# Substitutions in a nanobody against a copper-binding protein

The target was a copper-binding protein from Methylococcales.

Target sequence: MYKMMTVAFMALLAMGTAQATEHHSGHGGGAMGGGGGGGACMKPKLAKFFPENMATAAPESEISFVVININHPDQIEVTIKGIEVEAQAEFKDPFYLVKAKLPASLRNTVARINVKVNAKSPHCENTAGWLVKISE

Starting nanobody, numbered sequentially: EVQLVESGGGLVQAGGSLRLSCAASGFTVGDYFMGWYRQAPGKQRVVVASITDTGFGQYANSVKGRFTISRDNAKNTVYLQMNSLKPEDTAVYYCARLLFEGTIFTRSWGQGTQVTVSS

The two are predicted to dock like this:
Amino acid sequence: MYKMMTVAFMALLAMGTAQATEHHSGHGGGAMGGGGGGGACMKPKLAKFFPENMATAAPESEISFVVININHPDQIEVTIKGIEVEAQAEFKDPFYLVKAKLPASLRNTVARINVKVNAKSPHCENTAGWLVKISE
Amino acid sequence: EVQLVESGGGLVQAGGSLRLSCAASGFTVGDYFMGWYRQAPGKQRVVVASITDTGFGQYANSVKGRFTISRDNAKNTVYLQMNSLKPEDTAVYYCARLLFEGTIFTRSWGQGTQVTVSS
Repeated sequence: MYKMMTVAFMALLAMGTAQATEHHSGHGGGAMGGGGGGGACMKPKLAKFFPENMATAAPESEISFVVININHPDQIEVTIKGIEVEAQAEFKDPFYLVKAKLPASLRNTVARINVKVNAKSPHCENTAGWLVKISE
Repeated sequence: EVQLVESGGGLVQAGGSLRLSCAASGFTVGDYFMGWYRQAPGKQRVVVASITDTGFGQYANSVKGRFTISRDNAKNTVYLQMNSLKPEDTAVYYCARLLFEGTIFTRSWGQGTQVTVSS
């Protein structure tokens, strides 16, 4: 059975559809499928965004998503309404289940959750984002 | 009741092919991520291939280019086409439903089917 991998000291670094808010800034437009020859990198896929886009979430509640085709959880960065947040990534073979808490400062607002998956090659980076409505 | 029944395993010579089937009941396979895992003697169960609810497939490096995961929603069945089989592919193969509920992830397993590849 797979062991949980918890970010120890600094929780450092989907959309279900690729059409939503797929980044455009700095992102290479070329589709890099898996297997780029000798040194293959696969573009990560982001999925299973929770809560769903435009859903209502309680303050300080947990959000989650899944990252597919990454080697290390430290590739993952999460910001919420511009605030960098600590994310816990748990390896659930074959993907990482990522969780983060909505910042305590965010209440009665709409917040965009942005996820960036870093890579050595820009063609193997990806980003996604979605909106949550944070209640009072 | 959720059930997953694997079939199609057997003994095959190296270089041969097999197609595994995972017949599901109690849920619709197209609504979930699904996976094929395998467990060789003395080793941990590891993923071989997975397919998302949108049809995106992912493969372990050791099987990429040789194995293909697919599904038939009308038959509520997930397949693993295994080509160019090698002795190191010998294992019990398990189908799994990959369930995400809120922030919680769980797997539901089938009974497994034995694949034995002779040299």

All structures and changes in binding described here were predicted, not measured.

## 1. L99A

It would seem that L99A left predicted affinity for the target higher. Neither leucine nor alanine at this CDR3 position made steady contact with the target. The binder adopted a different pose, but direct contacts did not explain the gain. This variant became the working design.

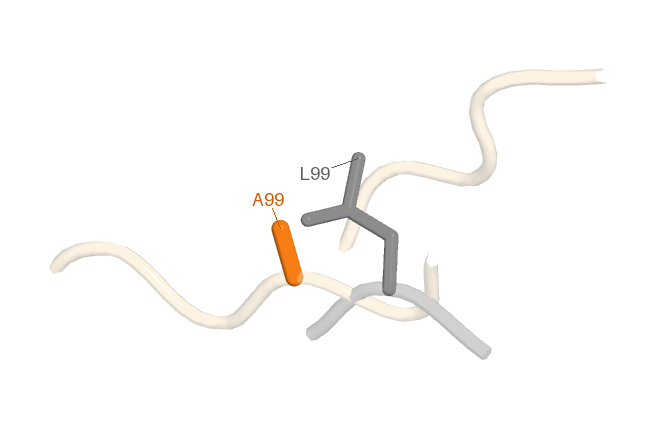
L99A is shown with the old side chain gray and the new one orange; target residues, blue in close-ups, are here too distant to be drawn. Here and below, any dashes link polar atoms that lie close in one sampled model; the description keeps to bonds found in a majority of the models.

## 2. A99V/G102D

With A99V/G102D in CDR3, predicted affinity worsened greatly. The binder's G102 had grazed target F50 and S64, whereas A99 had no stable partner. The variant could not be placed reliably on the target. Aspartate may have needed more room than glycine left, though valine could also have disturbed the loop. Neither substitution was kept.

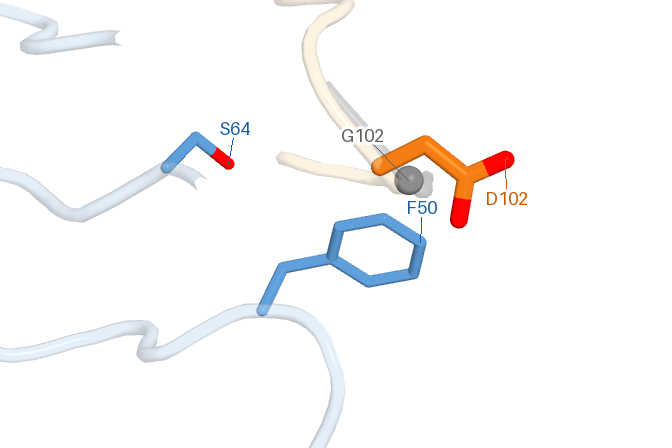
G102D is overlaid on the earlier pose beside target F50 and S64.

## 3. G55D/R107A

The G55D/R107A variant was predicted to bind about as strongly as the working design. Position 55 in CDR2 made no lasting contact either way. In CDR3, alanine removed the hydrogen bond from R107 to the backbone of target D93.

As the pose shifted, binder V47 and T103 lost hydrogen bonds to target D93 and E62, respectively, and F105 left target F95. In exchange, binder F33 and L98 settled against F95, and G102 gained a backbone hydrogen bond to target S64. These changes may have balanced out. The working design stayed as it was.

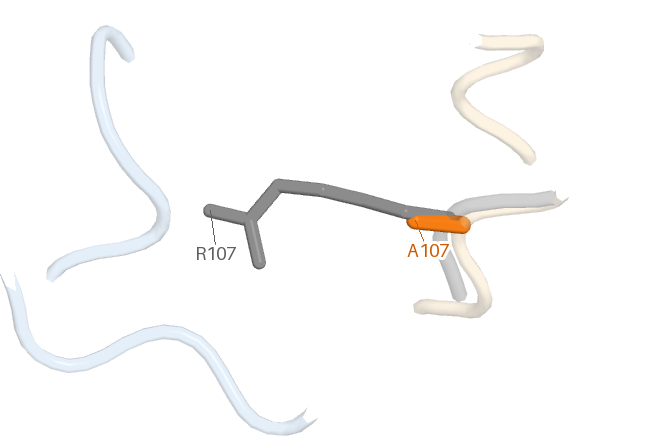
R107A is shown with the old binder overlaid on the new pose.

## 4. F33W/T103H

Once F33W/T103H was introduced, the nanobody became a weaker predicted binder. In CDR1, tryptophan kept the contacts of F33 with target K48 and V66 and added A47, I68 and F95. In CDR3, T103 had nestled among target F50, E62, S64 and K99, hydrogen bonding to E62 and, through the backbone, to K99. Histidine retained only packing against K99.

Losing the small hydroxyl-bearing residue plausibly outweighed the wider reach of tryptophan, although the effects were not separated. Both were dropped.

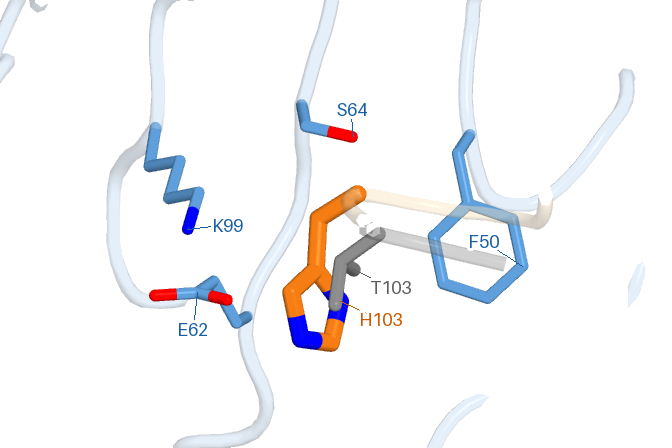
T103H is shown in the new pose with target F50, E62, S64 and K99.

## 5. S50Y/G102V

It would seem that S50Y/G102V left computed affinity far lower. Binder S50 in CDR2 had brushed target P94, as G102 in CDR3 had brushed F50 and S64. No dependable pose emerged for the variant. Both substitutions added bulk close to the target, so crowding at either site was a reasonable inference. The pair was discarded.

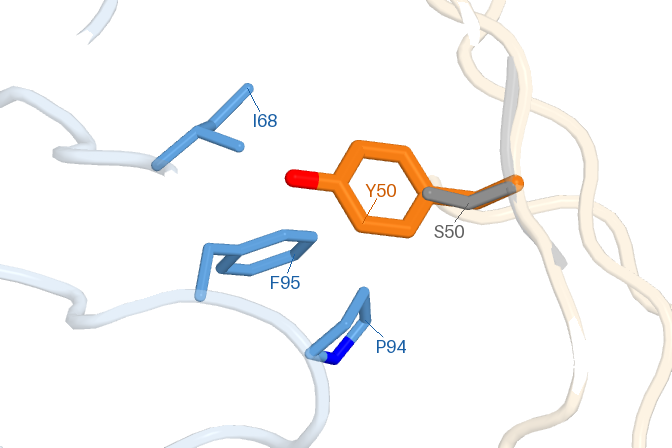
S50Y is overlaid on the earlier pose near target I68, P94 and F95.

## 6. F33M/Y59L

With F33M/Y59L, modelled affinity worsened sharply. Flexible methionine in CDR1 lay against target K48 and F95, where the rigid ring had met K48 and V66. In CDR2, Y59 had lacked a steady partner, while leucine reached target A18 in a shifted pose. These contacts did not account for so large a loss, and neither substitution was retained.

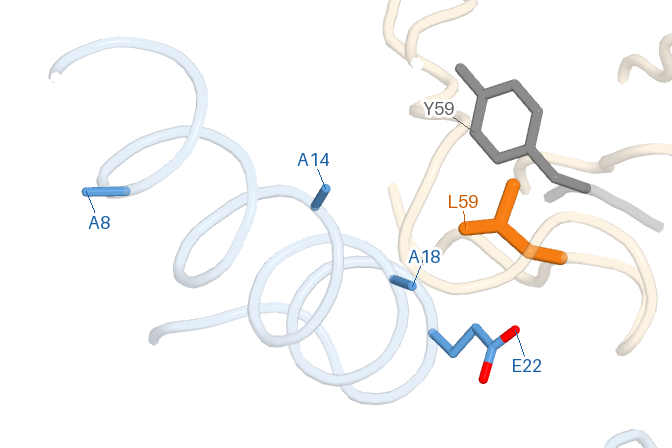
Y59L is shown with target A8, A14, A18 and E22.

## 7. G57L

The G57L variant was predicted to bind more strongly than the working design. Neither residue at this CDR2 position engaged the target consistently. However, the pose shifted, bringing binder F33 against target F95 and binder F56 against target I68. Leucine may therefore have helped indirectly, by repositioning aromatic side chains on hydrophobic partners. G57L joined L99A in the working design.

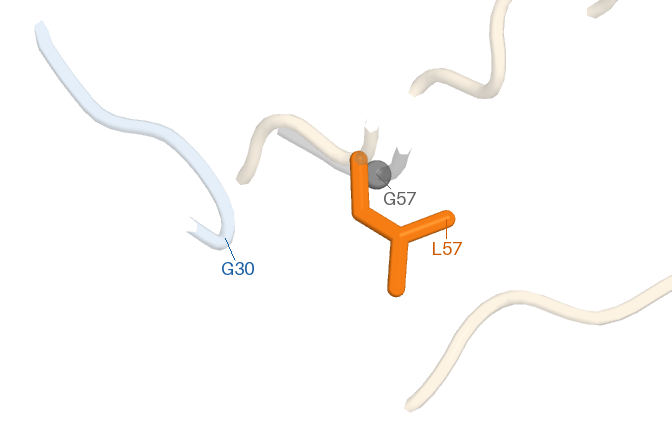
G57L is shown in the new pose with target G30.

## 8. F100L/F105R

Once F100L/F105R was introduced, the nanobody was expected to be a much weaker binder. Both CDR3 rings had rested on target F95, with F100 also meeting K48 and V66, and F105 meeting K92. The variant had no trustworthy pose. Lost aromatic packing and a new positive charge near a target lysine were both possible causes. The working design kept its phenylalanines.

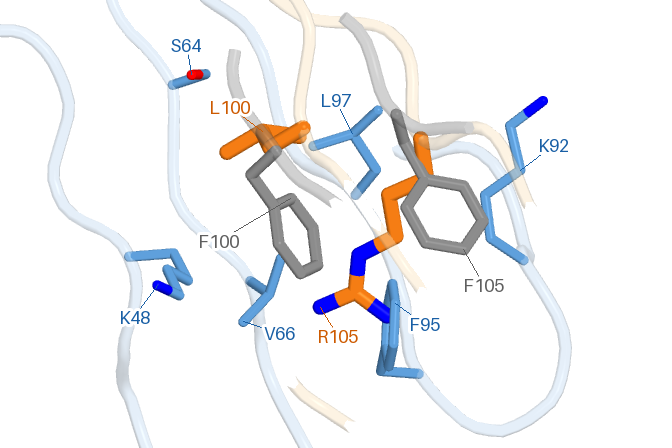
F100L/F105R is overlaid on the earlier pose with target K48, S64, V66, K92, F95 and L97.

## 9. L57I/L98F

It would seem that L57I/L98F left predicted affinity lower. Position 57 in CDR2 still had no steady contact. In CDR3, L98 had only skimmed target F95, whereas phenylalanine pressed against P94 and F95.

The pose moved, and binder Q58 gained a hydrogen bond to target N69 but left P94. Binder V47 also lost its backbone hydrogen bond to target D93, and F100 lost its packing against F95. The larger ring may have gained contact at its neighbours' expense, though this pair alone could not establish that. It was not carried forward.

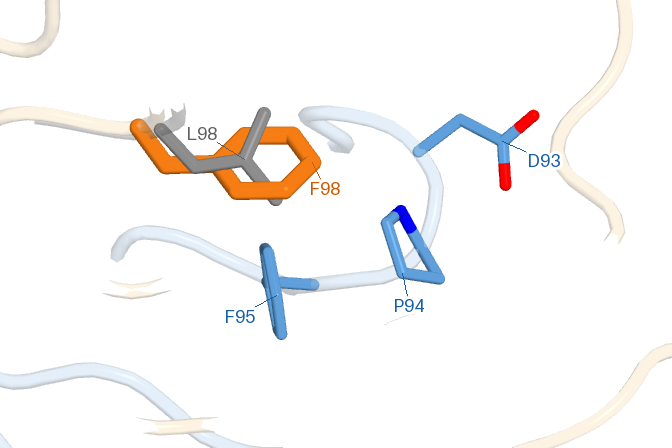
L98F is shown in the new pose with target D93, P94 and F95.

## 10. F33L/Q58N

With F33L/Q58N, computed affinity fell steeply. Leucine in CDR1 held on to target K48 but lost F95. Asparagine in CDR2, one methylene shorter than glutamine, kept target I68 but lost both the packing against P94 and the hydrogen bond to its backbone. Reduced reach at either position could have contributed. Both substitutions were set aside.

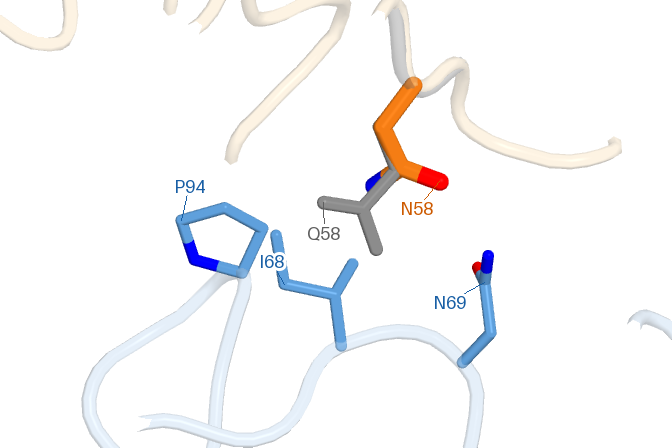
Q58N is shown in the new pose with target I68, N69 and P94.

## 11. F100D

The F100D variant was predicted to bind far less strongly than the working design. The CDR3 ring had lain against target K48, V66 and F95, and with aspartate the binder's placement became uncertain. Although K48 offered an opposite charge, lysine also has a long hydrocarbon stem, and this patch apparently suited nonpolar bulk better than a short carboxylate. F100 was retained.

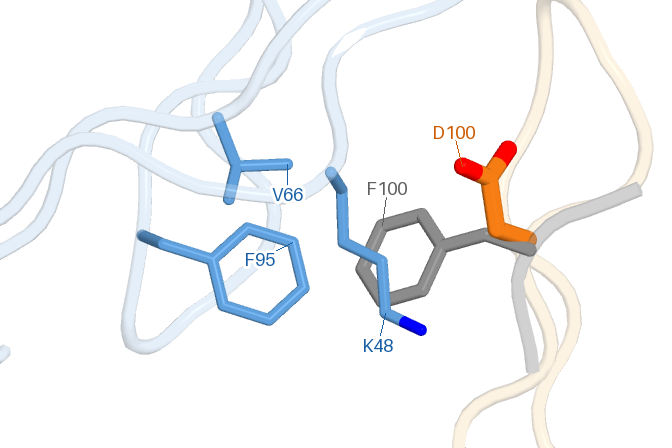
F100D is overlaid on the earlier pose with target K48, V66 and F95.

## 12. L57I

Once L57I was introduced, predicted binding became neither appreciably tighter nor weaker. Isoleucine in CDR2 made only glancing contact with target G30, and binder Q58 gained a hydrogen bond to target N69. This tolerance of either isomer pointed to L98F as the likelier source of the loss in variant 9. The working design kept L57.

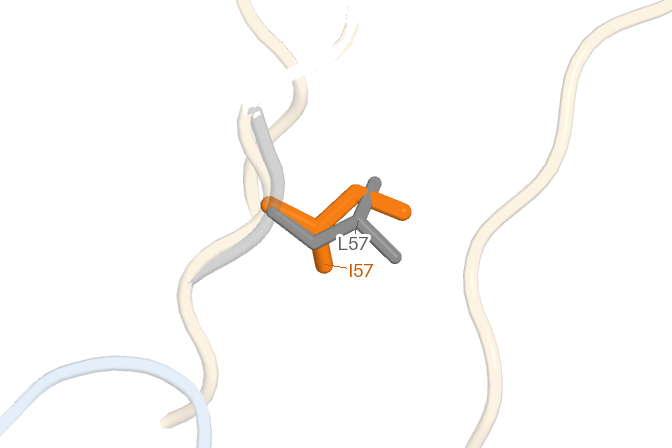
L57I is shown with the old binder overlaid on the new pose.

## 13. F100L

It would seem that F100L left modelled affinity lower. Leucine in CDR3 stayed against target K48 and reached L97, but gave up V66 and F95. Hydrophobicity alone apparently could not replace the broad, flat ring. The loss was milder than in variant 8, suggesting that F105R had done additional harm there. F100L was not adopted.

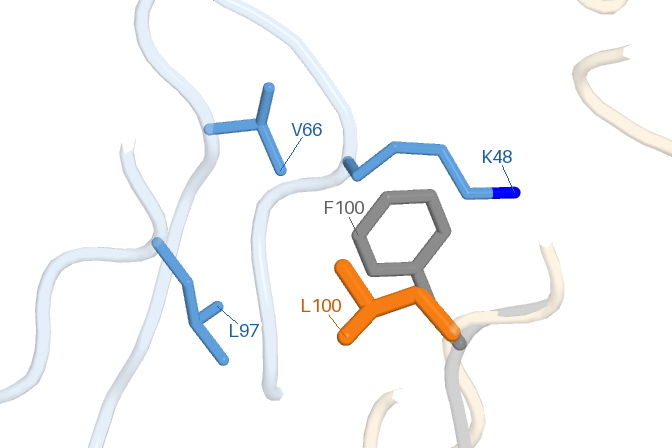
F100L is shown in the new pose with target K48, V66 and L97.

## 14. L98D/I104R

With L98D/I104R in CDR3, predicted affinity improved. Aspartate sat against target F95, which leucine had only skimmed, while position 104 made no sustained contact before or after. In the shifted pose, binder F105 also reached target L97.

Aspartate is not an obvious partner for a phenyl ring, so the benefit may have come from a rearranged loop. Neither substitution could be credited alone, and both entered the working design.

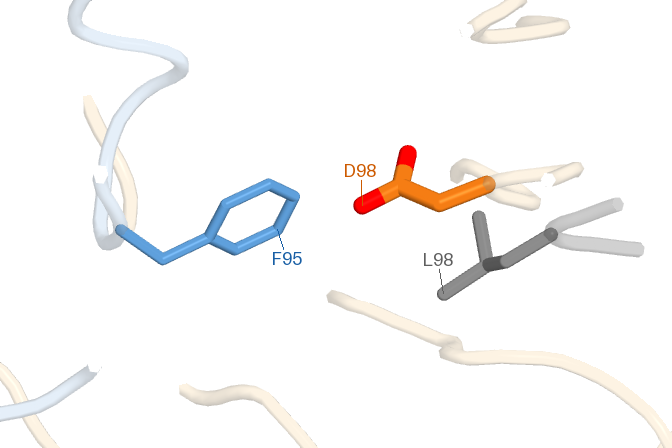
L98D is shown beside target F95.

## 15. F100Y

The F100Y variant was predicted to bind less strongly than the working design. Tyrosine in CDR3 preserved contact with target K48 and V66 but exchanged F95 for L97. Binder D98 and F105 lost their packing against F95 as well. Accommodating the added hydroxyl may have drawn the loop away from that target ring. Phenylalanine stayed.

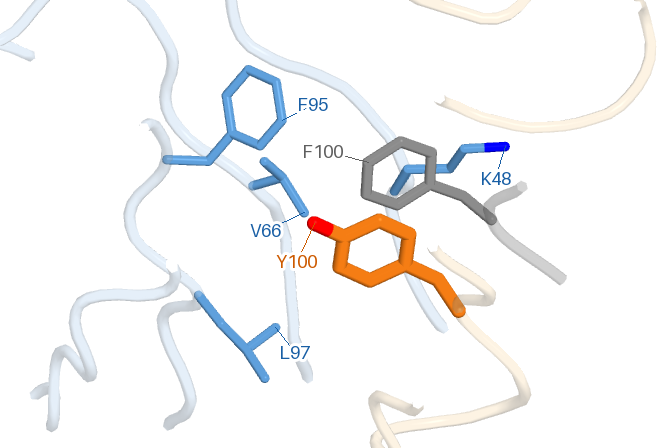
F100Y is shown with target K48, V66, F95 and L97.

## 16. F56R/D98G

Once F56R/D98G was introduced, the nanobody became a weaker predicted binder. In CDR2, F56 had leaned on target K45 and I68; arginine kept only K45 and brought a like charge close to it. In CDR3, glycine gave up the contact with target F95. Binder F105 also left target L97, although R107 gained a hydrogen bond to the backbone of target K92. Repulsion, lost packing and a looser loop could each have contributed. Neither substitution was kept.

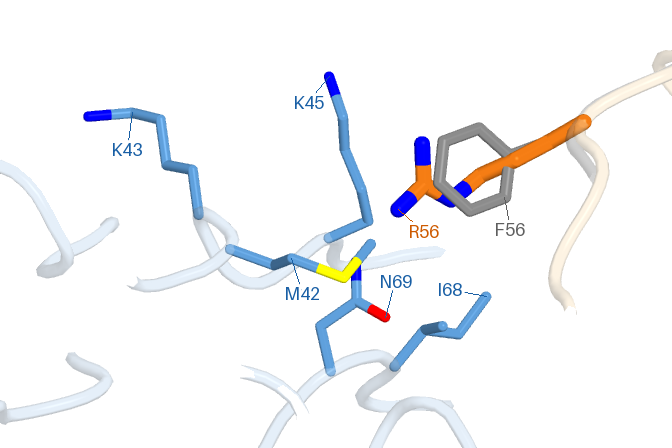
F56R is shown in the new pose with target M42, K43, K45, I68 and N69.

## What the target wants from a binder

The best design carried G57L/L98D/L99A/I104R. It was predicted to bind far better than the starting nanobody, and its interface was modelled with confidence.

Final sequence: EVQLVESGGGLVQAGGSLRLSCAASGFTVGDYFMGWYRQAPGKQRVVVASITDTGFLQYANSVKGRFTISRDNAKNTVYLQMNSLKPEDTAVYYCARDAFEGTRFTRSWGQGTQVTVSS

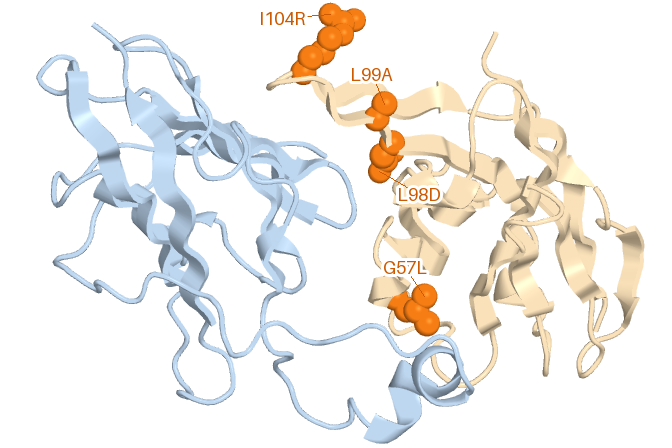
The final complex is shown with the target pale blue, the binder pale orange and the side chains that differ from the start as orange spheres.

The predictions favored aromatic packing around target F95, supplied by binder F33, F100 and F105, each of which also lay against a target lysine. The evidence was clearest at position 100, where phenylalanine outranked leucine, tyrosine and especially aspartate. Binder F56 extended the packing to target K45 and I68.

Polar contacts surrounded these rings. Binder D53 formed a salt bridge with target K48, while Y37, V47 and R107 hydrogen bonded to target D93, although R107 appeared dispensable alongside G55D. The favored designs also kept a small hydroxyl-bearing T103 by target E62 and K99, and a long amide, Q58, by target I68, N69 and P94. Both preferences rested on paired substitutions.

The predicted gains came from positions with little or no initial contact: leucine at binder position 57 (with isoleucine about equal), alanine at 99, and D98 together with R104. The predictions disfavored variants that enlarged binder S50 or G102, replaced F33 or Y59, put a ring at 98, or placed arginine at 56 or 105 near target lysines, though each of these was tried only alongside another substitution.